Q: The target is a bacterial addiction module antidote protein of the HigA family.

Target sequence: MQMNNPAHPGRIVRQECLDAFGLSVAEAAKALGVTRQALNNVVSGRSAITPEMAVRLSKAVGNDPDFWLRLQRQYDLAQVLKNASRIKVARLKRPVRDSEVAR

Starting minibinder sequence: SAIEALAAVLKKHPDDLTDEFVRALRKQVRKLRKGGLSEEEREEVWEKAAKAEDKEFEANEKKKGTKAGKKTEKILIRIWFLIAQIARGPQ

Co-folded model of the target and the binder:
Amino acid sequence: MQMNNPAHPGRIVRQECLDAFGLSVAEAAKALGVTRQALNNVVSGRSAITPEMAVRLSKAVGNDPDFWLRLQRQYDLAQVLKNASRIKVARLKRPVRDSEVAR
Amino acid sequence: SAIEALAAVLKKHPDDLTDEFVRALRKQVRKLRKGGLSEEEREEVWEKAAKAEDKEFEANEKKKGTKAGKKTEKILIRIWFLIAQIARGPQ
Repeated sequence: MQMNNPAHPGRIVRQECLDAFGLSVAEAAKALGVTRQALNNVVSGRSAITPEMAVRLSKAVGNDPDFWLRLQRQYDLAQVLKNASRIKVARLKRPVRDSEVAR
Repeated sequence: SAIEALAAVLKKHPDDLTDEFVRALRKQVRKLRKGGLSEEEREEVWEKAAKAEDKEFEANEKKKGTKAGKKTEKILIRIWFLIAQIARGPQ
């Protein structure tokens, strides 16, 4: 199901992956093999958890990469859906007429 | 038993959650992971947990920015992470 108010994935990373291990952002970035700025962008919510980051998190702290990507998808879609009425896109019409092609 | 304990956690008010309770929940999560779950069971756990957590996060929006609201959010995130490990944790 799609959540309406999922927690930001960066909050989960900060709380369950850094704070729970007693790690600073700098220490965790070193352990994950990324720059401190890259990790800070993720935990602050400025950057998404990419597939590569999901693999790094899975190896370092657990859960499979699909877990991390599912968290990110839930959050991203929830944000867009809050203002979905502002997105104006007409339904495309299929040009193929099967009765005319299949004769 | 362990699935019943998770259901009880999903119904508890966040203010009733202590560090001791969370520690006990973590132990039950580990037992469930060792027993294995089918993909259907893992998806069911995810769906139930997501529905319950979504409701609790929405209810906590009224306390947004307060000390109580921030404490509740931390507890909800911890429970969500623990339950999600059953659903999508590595084997």

A: All the structures and binding outcomes here are computer predictions rather than measurements.

Q: If I introduce F57D, does predicted binding go down?

A: Yes, it drops sharply. Phe57, on the binder's third helix, only grazes the target's Asn5, yet with aspartate there the complex cannot be modelled reliably. So light a contact does not explain the loss, though a charge may be poorly tolerated in place of the ring.

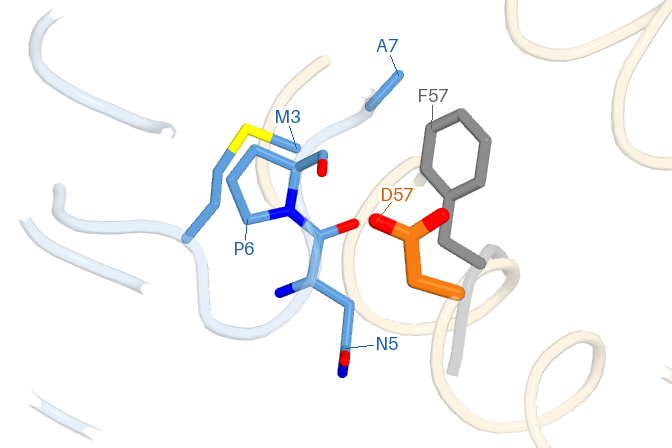
F57D is overlaid on the starting pose, with the old side chain gray, the new one orange, and target residues Met3, Asn5, Pro6 and Ala7 blue. Only one of the repeated predictions is pictured each time, with dashes for its possible hydrogen bonds; some don't hold up in repeat predictions, and the text doesn't count them.

Q: How should E43D+R78Y rank against the starting design?

A: Far below it in predicted binding. The binder's Glu43 forms a salt bridge with target Arg70, while Arg78, on its fourth helix, brushes target Gln15 and Glu16. The variant has no dependable bound arrangement. A shorter acid may miss its partner, and tyrosine removes a positive charge near Glu16, but the two effects cannot be separated.

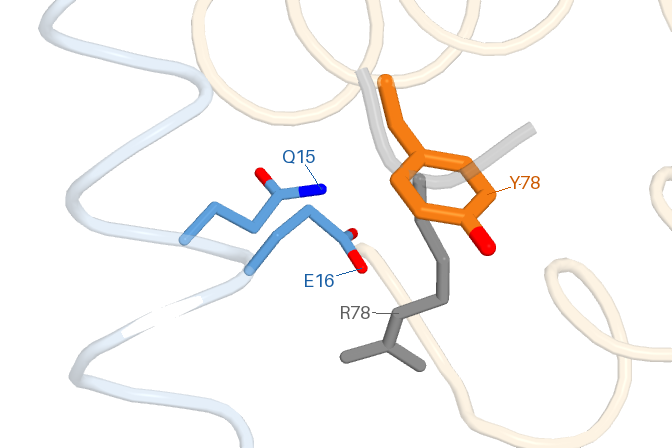
R78Y is shown beside target Gln15 and Glu16.

Q: Does K74N+F81K reduce the binder's expected affinity?

A: Yes, greatly, and no convincing complex emerges. On the binder's fourth helix, Lys74 makes a backbone hydrogen bond to target Gln15, and Phe81 rests against target Ile12, Glu16 and Phe67. Putting lysine on that largely nonpolar patch is a plausible cause, although K74N may contribute.

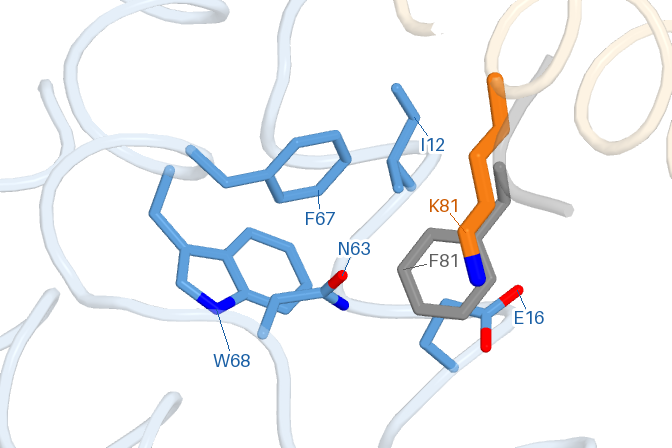
F81K is shown among target Ile12, Glu16, Phe67 and Trp68.

Q: Is D54I+K74H predicted to bind less well than the starting design?

A: Yes, less well. The binder's Asp54, on the third helix, lies against target Met3 and Asn4 and hydrogen bonds to the backbone of Asn4 and Asn5. Isoleucine keeps the packing but cannot make those bonds. Binder His74 retains the backbone bond to target Gln15 and adds packing and another hydrogen bond there, which apparently fails to compensate.

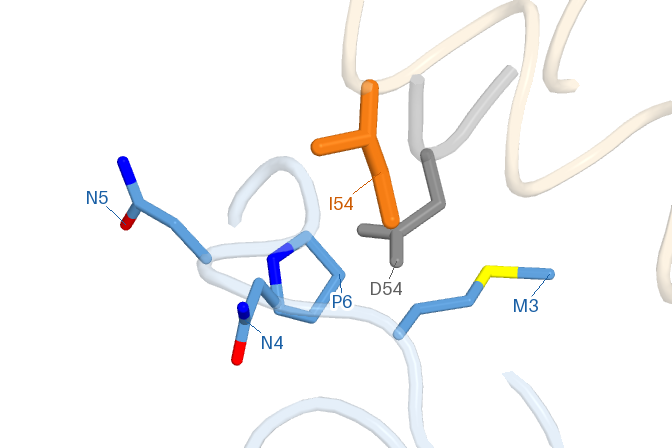
D54I is shown alongside target Met3, Asn4, Asn5 and Pro6.

Q: Can D54E+R88W be regarded as beneficial for engaging the target?

A: Yes, it is predicted to help, and it becomes the best design so far. Arg88, on the binder's fourth helix, touches target Phe67 but sits near the like charge of target Arg70. Tryptophan removes that repulsion and spreads across target Phe67, Arg70, Leu71 and Gln74. Binder Glu54 keeps its packing and the bond to target Asn4, though here it misses Asn5. The tryptophan looks the likelier source of the gain, but no variant isolates it.

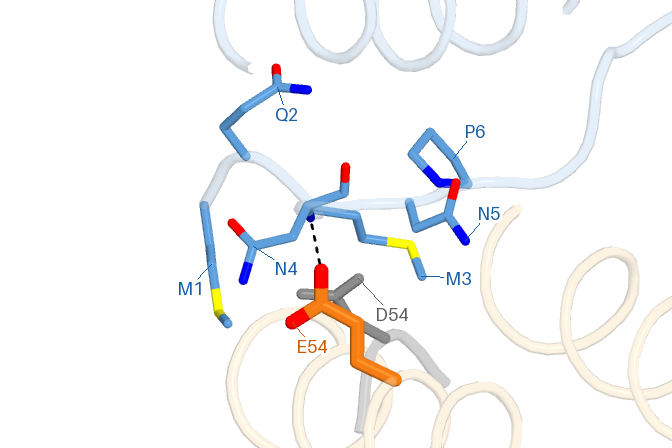
D54E is shown against the target stretch from Met1 to Pro6.

Q: With those mutations carried forward, does E53L make a weaker or stronger partner?

A: A much stronger one, by prediction, so Leu53 is kept. Glu53, on the binder's third helix, has no stable target contact, and leucine only just reaches target Met3. Elsewhere, binder Trp80 gains contact with target Gln74, while a few other packing contacts disappear. These shifts hardly explain so large a gain. Possibly leucine suits the nonpolar surroundings of Met3 better than a charge does.

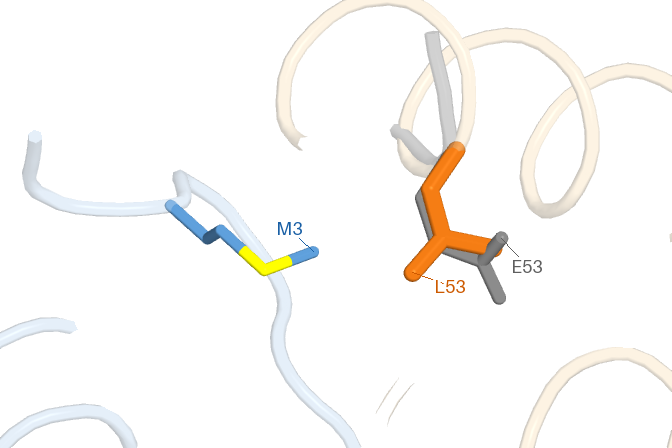
E53L is shown near target Met3.

Q: If I now add E54K+F81G, does modelled binding fall?

A: Yes, steeply, leaving no trustworthy placement on the target. In the best design so far, binder Glu54 accepts hydrogen bonds from the backbone of target Asn4 and Asn5, which a lysine side chain cannot do. Glycine removes the binder ring covering target Ile12, Glu16 and Phe67. Either loss could matter.

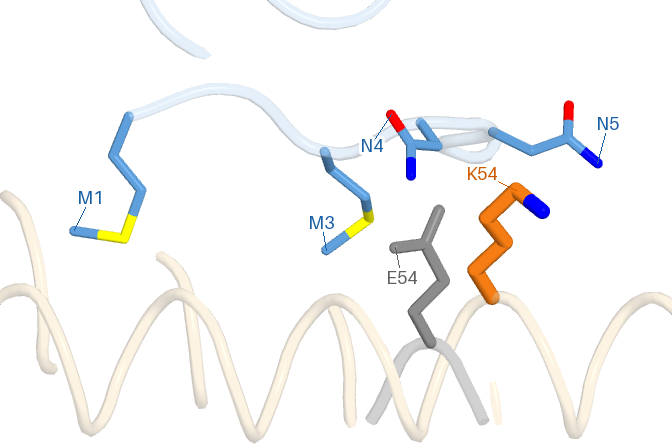
E54K is shown with target Met1, Met3, Asn4 and Asn5.

Q: Where does F81L rank against the best design so far?

A: Far below it in computed binding. Leucine touches the same target residues as phenylalanine: Ile12, Glu16 and Phe67. Binder Trp80 loses target Gln74, while binder Gln85 gains a hydrogen bond to target Asn63. Since this is a single mutation, it suggests that being hydrophobic is not enough at position 81. The broad, flat ring probably fills the patch in a way a smaller, branched side chain cannot.

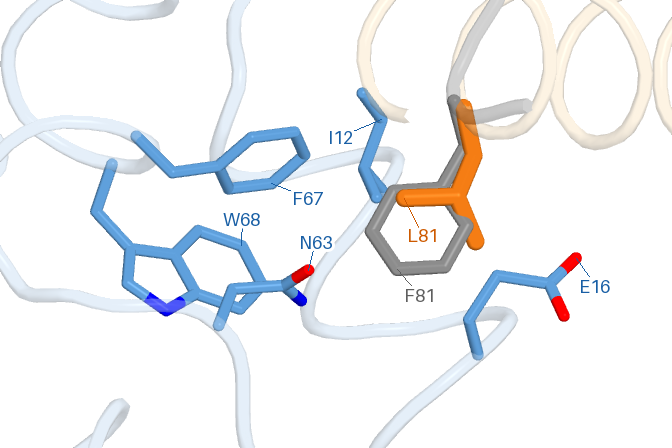
F81L is shown among target Ile12, Glu16, Asn63 and Phe67.

Q: Does L53P+A84G lower the predicted affinity?

A: Yes, by a wide margin. Binder Pro53 loses leucine's light touch on target Met3. On the binder's fourth helix, Ala84 sits against target Phe67, which glycine scarcely reaches. Binder Trp80 also trades target Leu71 for Pro6. Proline and glycine both tend to destabilize helices, so the damage may extend to the binder's fold.

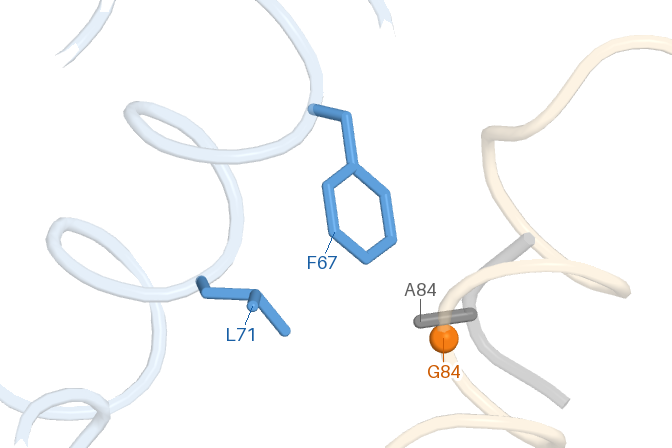
A84G is shown beside target Phe67 and Leu71.

Q: Does the W80L variant bind less well than the best design so far?

A: No, it is predicted to bind about as well, and Trp80 stays. From the binder's fourth helix, tryptophan reaches target Met3, Ile12, Leu71 and Gln74, whereas leucine reaches only the first two. New contacts elsewhere, including binder Trp46 with target Met3, may offset the loss, or a smaller nonpolar group may simply suffice.

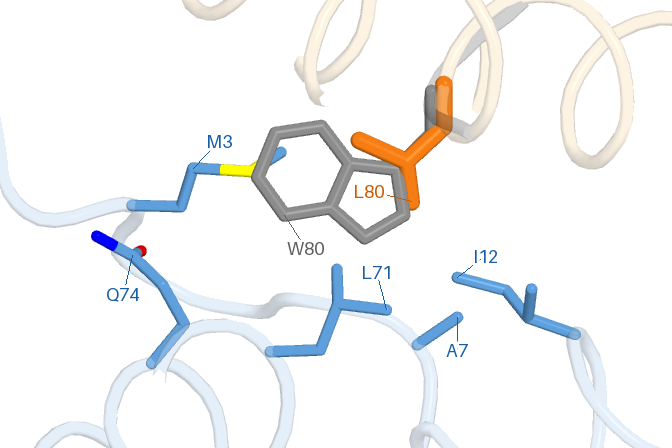
W80L is shown with target Met3, Ile12, Leu71 and Gln74.

Q: Is W80Q+W88Y beneficial for engaging the target?

A: No, it is modelled as detrimental. Binder Gln80 keeps target Met3, touches Pro6 and Ala7, and bonds to the Ala7 backbone, but gives up Ile12, Leu71 and Gln74. Binder Tyr88 retains only target Arg70 from tryptophan's broad footprint. Both mutations reduce coverage of the target's nonpolar helical surface, which may explain the decline.

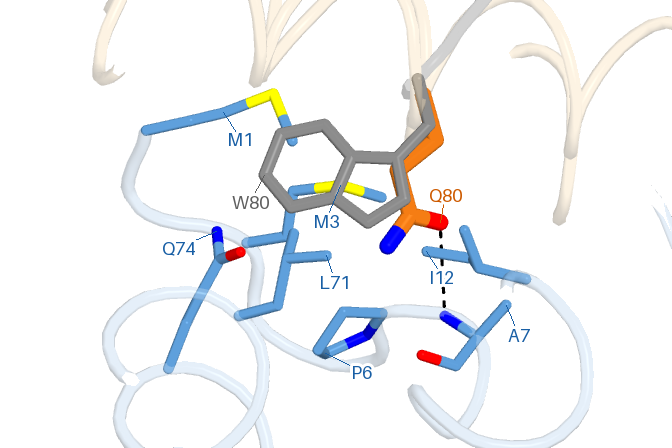
W80Q is shown with target Met3, Pro6, Ala7, Ile12 and Leu71.

Q: Is the K74R+W80L variant a weaker or stronger partner?

A: Apparently neither, according to the prediction, so it is not adopted. Binder Arg74 preserves the backbone hydrogen bond to target Gln15, an interaction that needs no particular side chain. Binder Leu80 now touches only target Ile12, while binder Trp46 again picks up target Met3. Position 80 once more seems to tolerate leucine.

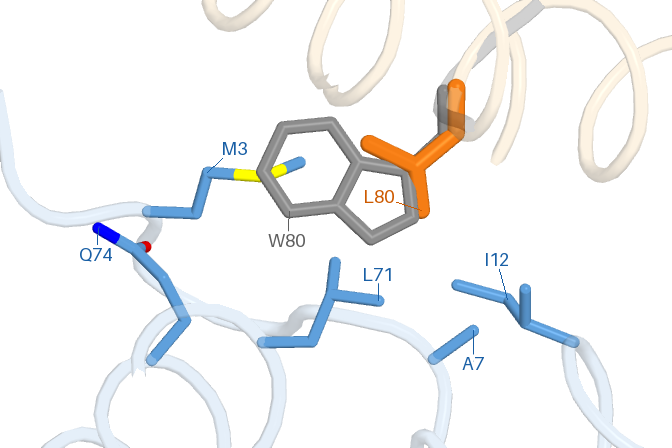
W80L is shown amid target Met3, Ala7, Ile12, Leu71 and Gln74.

Q: If I introduce E54S+R78K, does expected binding go down?

A: No, it holds roughly steady, and the best design so far is unchanged. Binder Ser54 loses target Met3 and the bond to Asn5, but still touches Asn4 and bonds to its backbone. Binder Lys78 maintains arginine's salt bridge with target Glu16 and also packs against it. Each replacement seems to preserve enough of the original polar role.

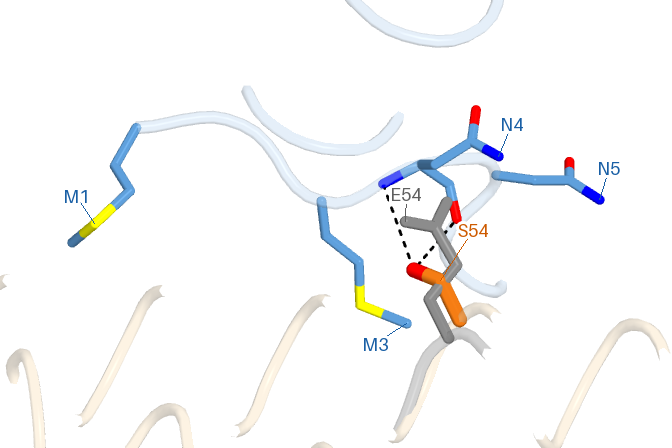
E54S is shown near target Met1, Met3, Asn4 and Asn5.

Q: How should W46L+E54D be ranked?

A: Above the best design so far in predicted binding, so both mutations carry forward. Trp46, on the binder's third helix, leans on target Met1, which leucine merely skims. The restored binder Asp54 makes the same contacts as glutamate. Packing shifts elsewhere: binder Ala50, Phe57 and Ile77 gain target Met1, Met3 and Ala7 respectively, while binder Glu47 and Lys51 lose Met1 and binder Trp80 loses target Ile12. The smaller side chains may let the target's N-terminal loop settle better, but neither earns the credit alone.

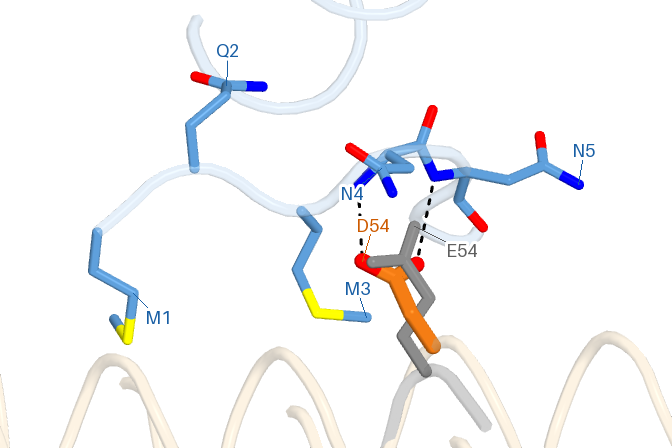
E54D is shown along the target stretch from Met1 to Asn5.

Q: Does A50I+A84I reduce the computed affinity?

A: Yes, severely. On the binder's third helix, Ile50 adds target Met3 to alanine's contact with Met1, and binder Ile84 still meets target Phe67. However, binder Glu43 loses its hydrogen bond to the Met1 backbone, and binder Trp80 loses target Met1 and Gln74 while regaining Ile12. Extra bulk at one or both sites may disturb a close fit.

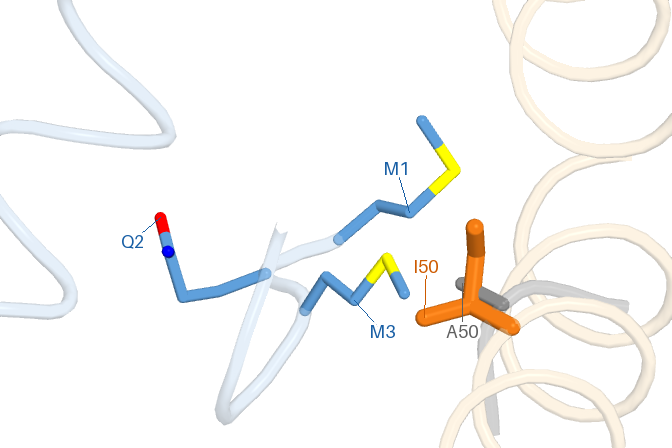
A50I is shown beside target Met1, Gln2 and Met3.

Q: Is E43L+L46V expected to bind less well than the best design so far?

A: No, about equally well, and it is not carried forward. Binder Leu43 gives up glutamate's bond to the backbone of target Met1 and finds no lasting contact. Binder Val46 sits more firmly on Met1 than leucine does, and binder Glu47 joins it. Added packing may balance the lost bond, or that bond may matter little.

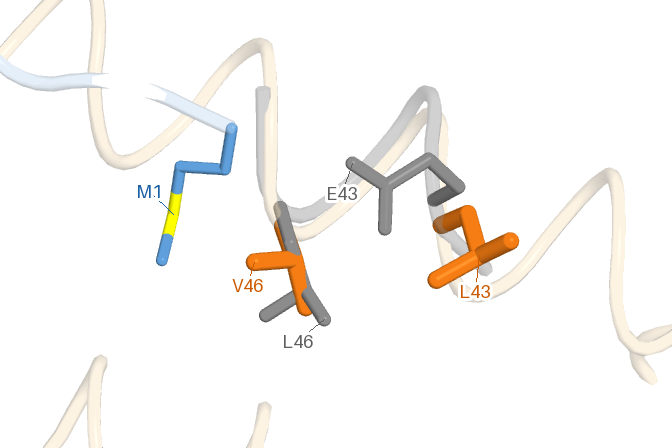
L46V and E43L are shown with target Met1.

Q: Can A50Y+W80Y be considered beneficial?

A: No, it is predicted to weaken binding. Binder Tyr50 reaches target Met3 as well as Met1. Binder Tyr80 keeps target Met3 and Leu71 but exchanges Met1 and Gln74 for Pro6 and Ile12. Binder Glu43 and Ile83 also lose their hold on Met1. A large residue at position 50 may displace the target's N-terminus, although W80Y could share the blame.

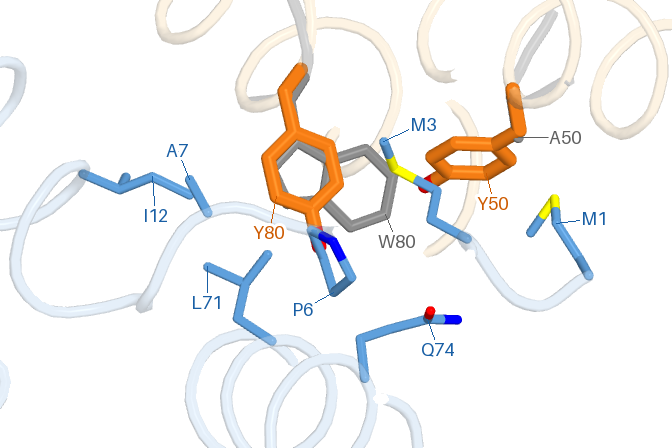
W80Y and A50Y are shown with target Met1, Met3, Pro6, Ile12, Leu71 and Gln74.

Q: Does L53Y make a weaker or stronger partner?

A: Weaker, the prediction suggests. In the best design so far, binder Leu53 nestles against target Met3. Tyrosine keeps that contact, reaches target Asn5 and bonds to its backbone. Neighbouring binder residues also gain contacts with Asn5, but binder Asp54 and Phe57 lose Met3, and binder Trp80 loses target Gln74. The extra polar contacts seem a poor trade for that packing.

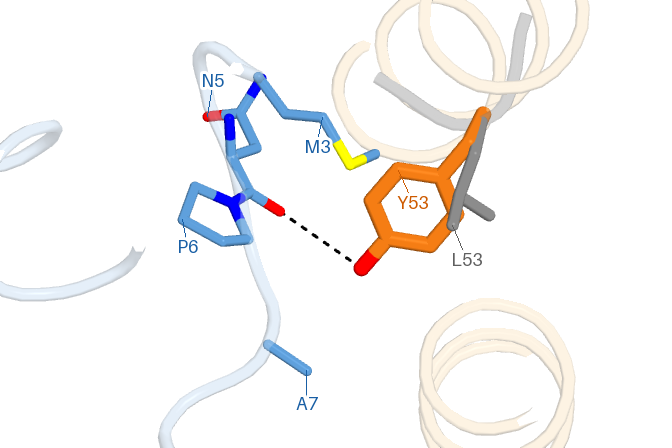
L53Y is shown near target Met3, Asn5, Pro6 and Ala7.

Q: Which design is best overall?

A: The one carrying W46L+E53L+R88W, with position 54 back at its original aspartate. It is predicted to bind far better than the starting design, with a confidently modelled interface.

Final sequence: SAIEALAAVLKKHPDDLTDEFVRALRKQVRKLRKGGLSEEEREEVLEKAAKALDKEFEANEKKKGTKAGKKTEKILIRIWFLIAQIAWGPQ

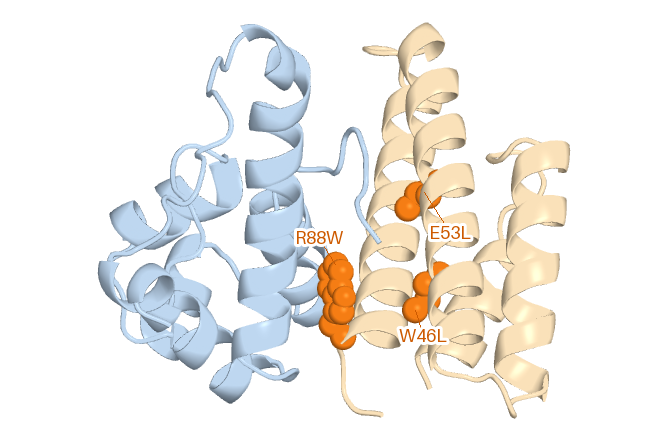
The whole final complex is shown with the target pale blue, the binder pale orange, and side chains that differ from the start as orange spheres.

Q: What does this target want from a binder?

A: The predictions favor nonpolar coverage of the target's helices by the binder's fourth helix. The clearest preference is for binder Phe81 against target Ile12 and Phe67, where even leucine falls far short. Tryptophan appears to suit position 88, near target Arg70, better than arginine, though that evidence comes from paired mutations. Position 80 accepts tryptophan or leucine. Alongside these, binder Ile77 covers target Ile12, and binder Glu73 and Arg78 pair with target Arg11 and Glu16.

Along the target's N-terminal loop, the predictions favor binder Leu53 and Phe57 around target Met3, plus a hydrogen bond acceptor at position 54 for the loop's backbone. Aspartate serves there in the best design, with glutamate and serine also workable. Binder positions 43 and 46 appear more forgiving.

The predictions argue against acids at binder positions 53 and 57, and prefer leucine to tyrosine at 53. Less certainly, because the mutations come in pairs, they disfavor bulk in place of Ala50 and Ala84, isoleucine or lysine at 54, and proline or glycine within the contacting helices.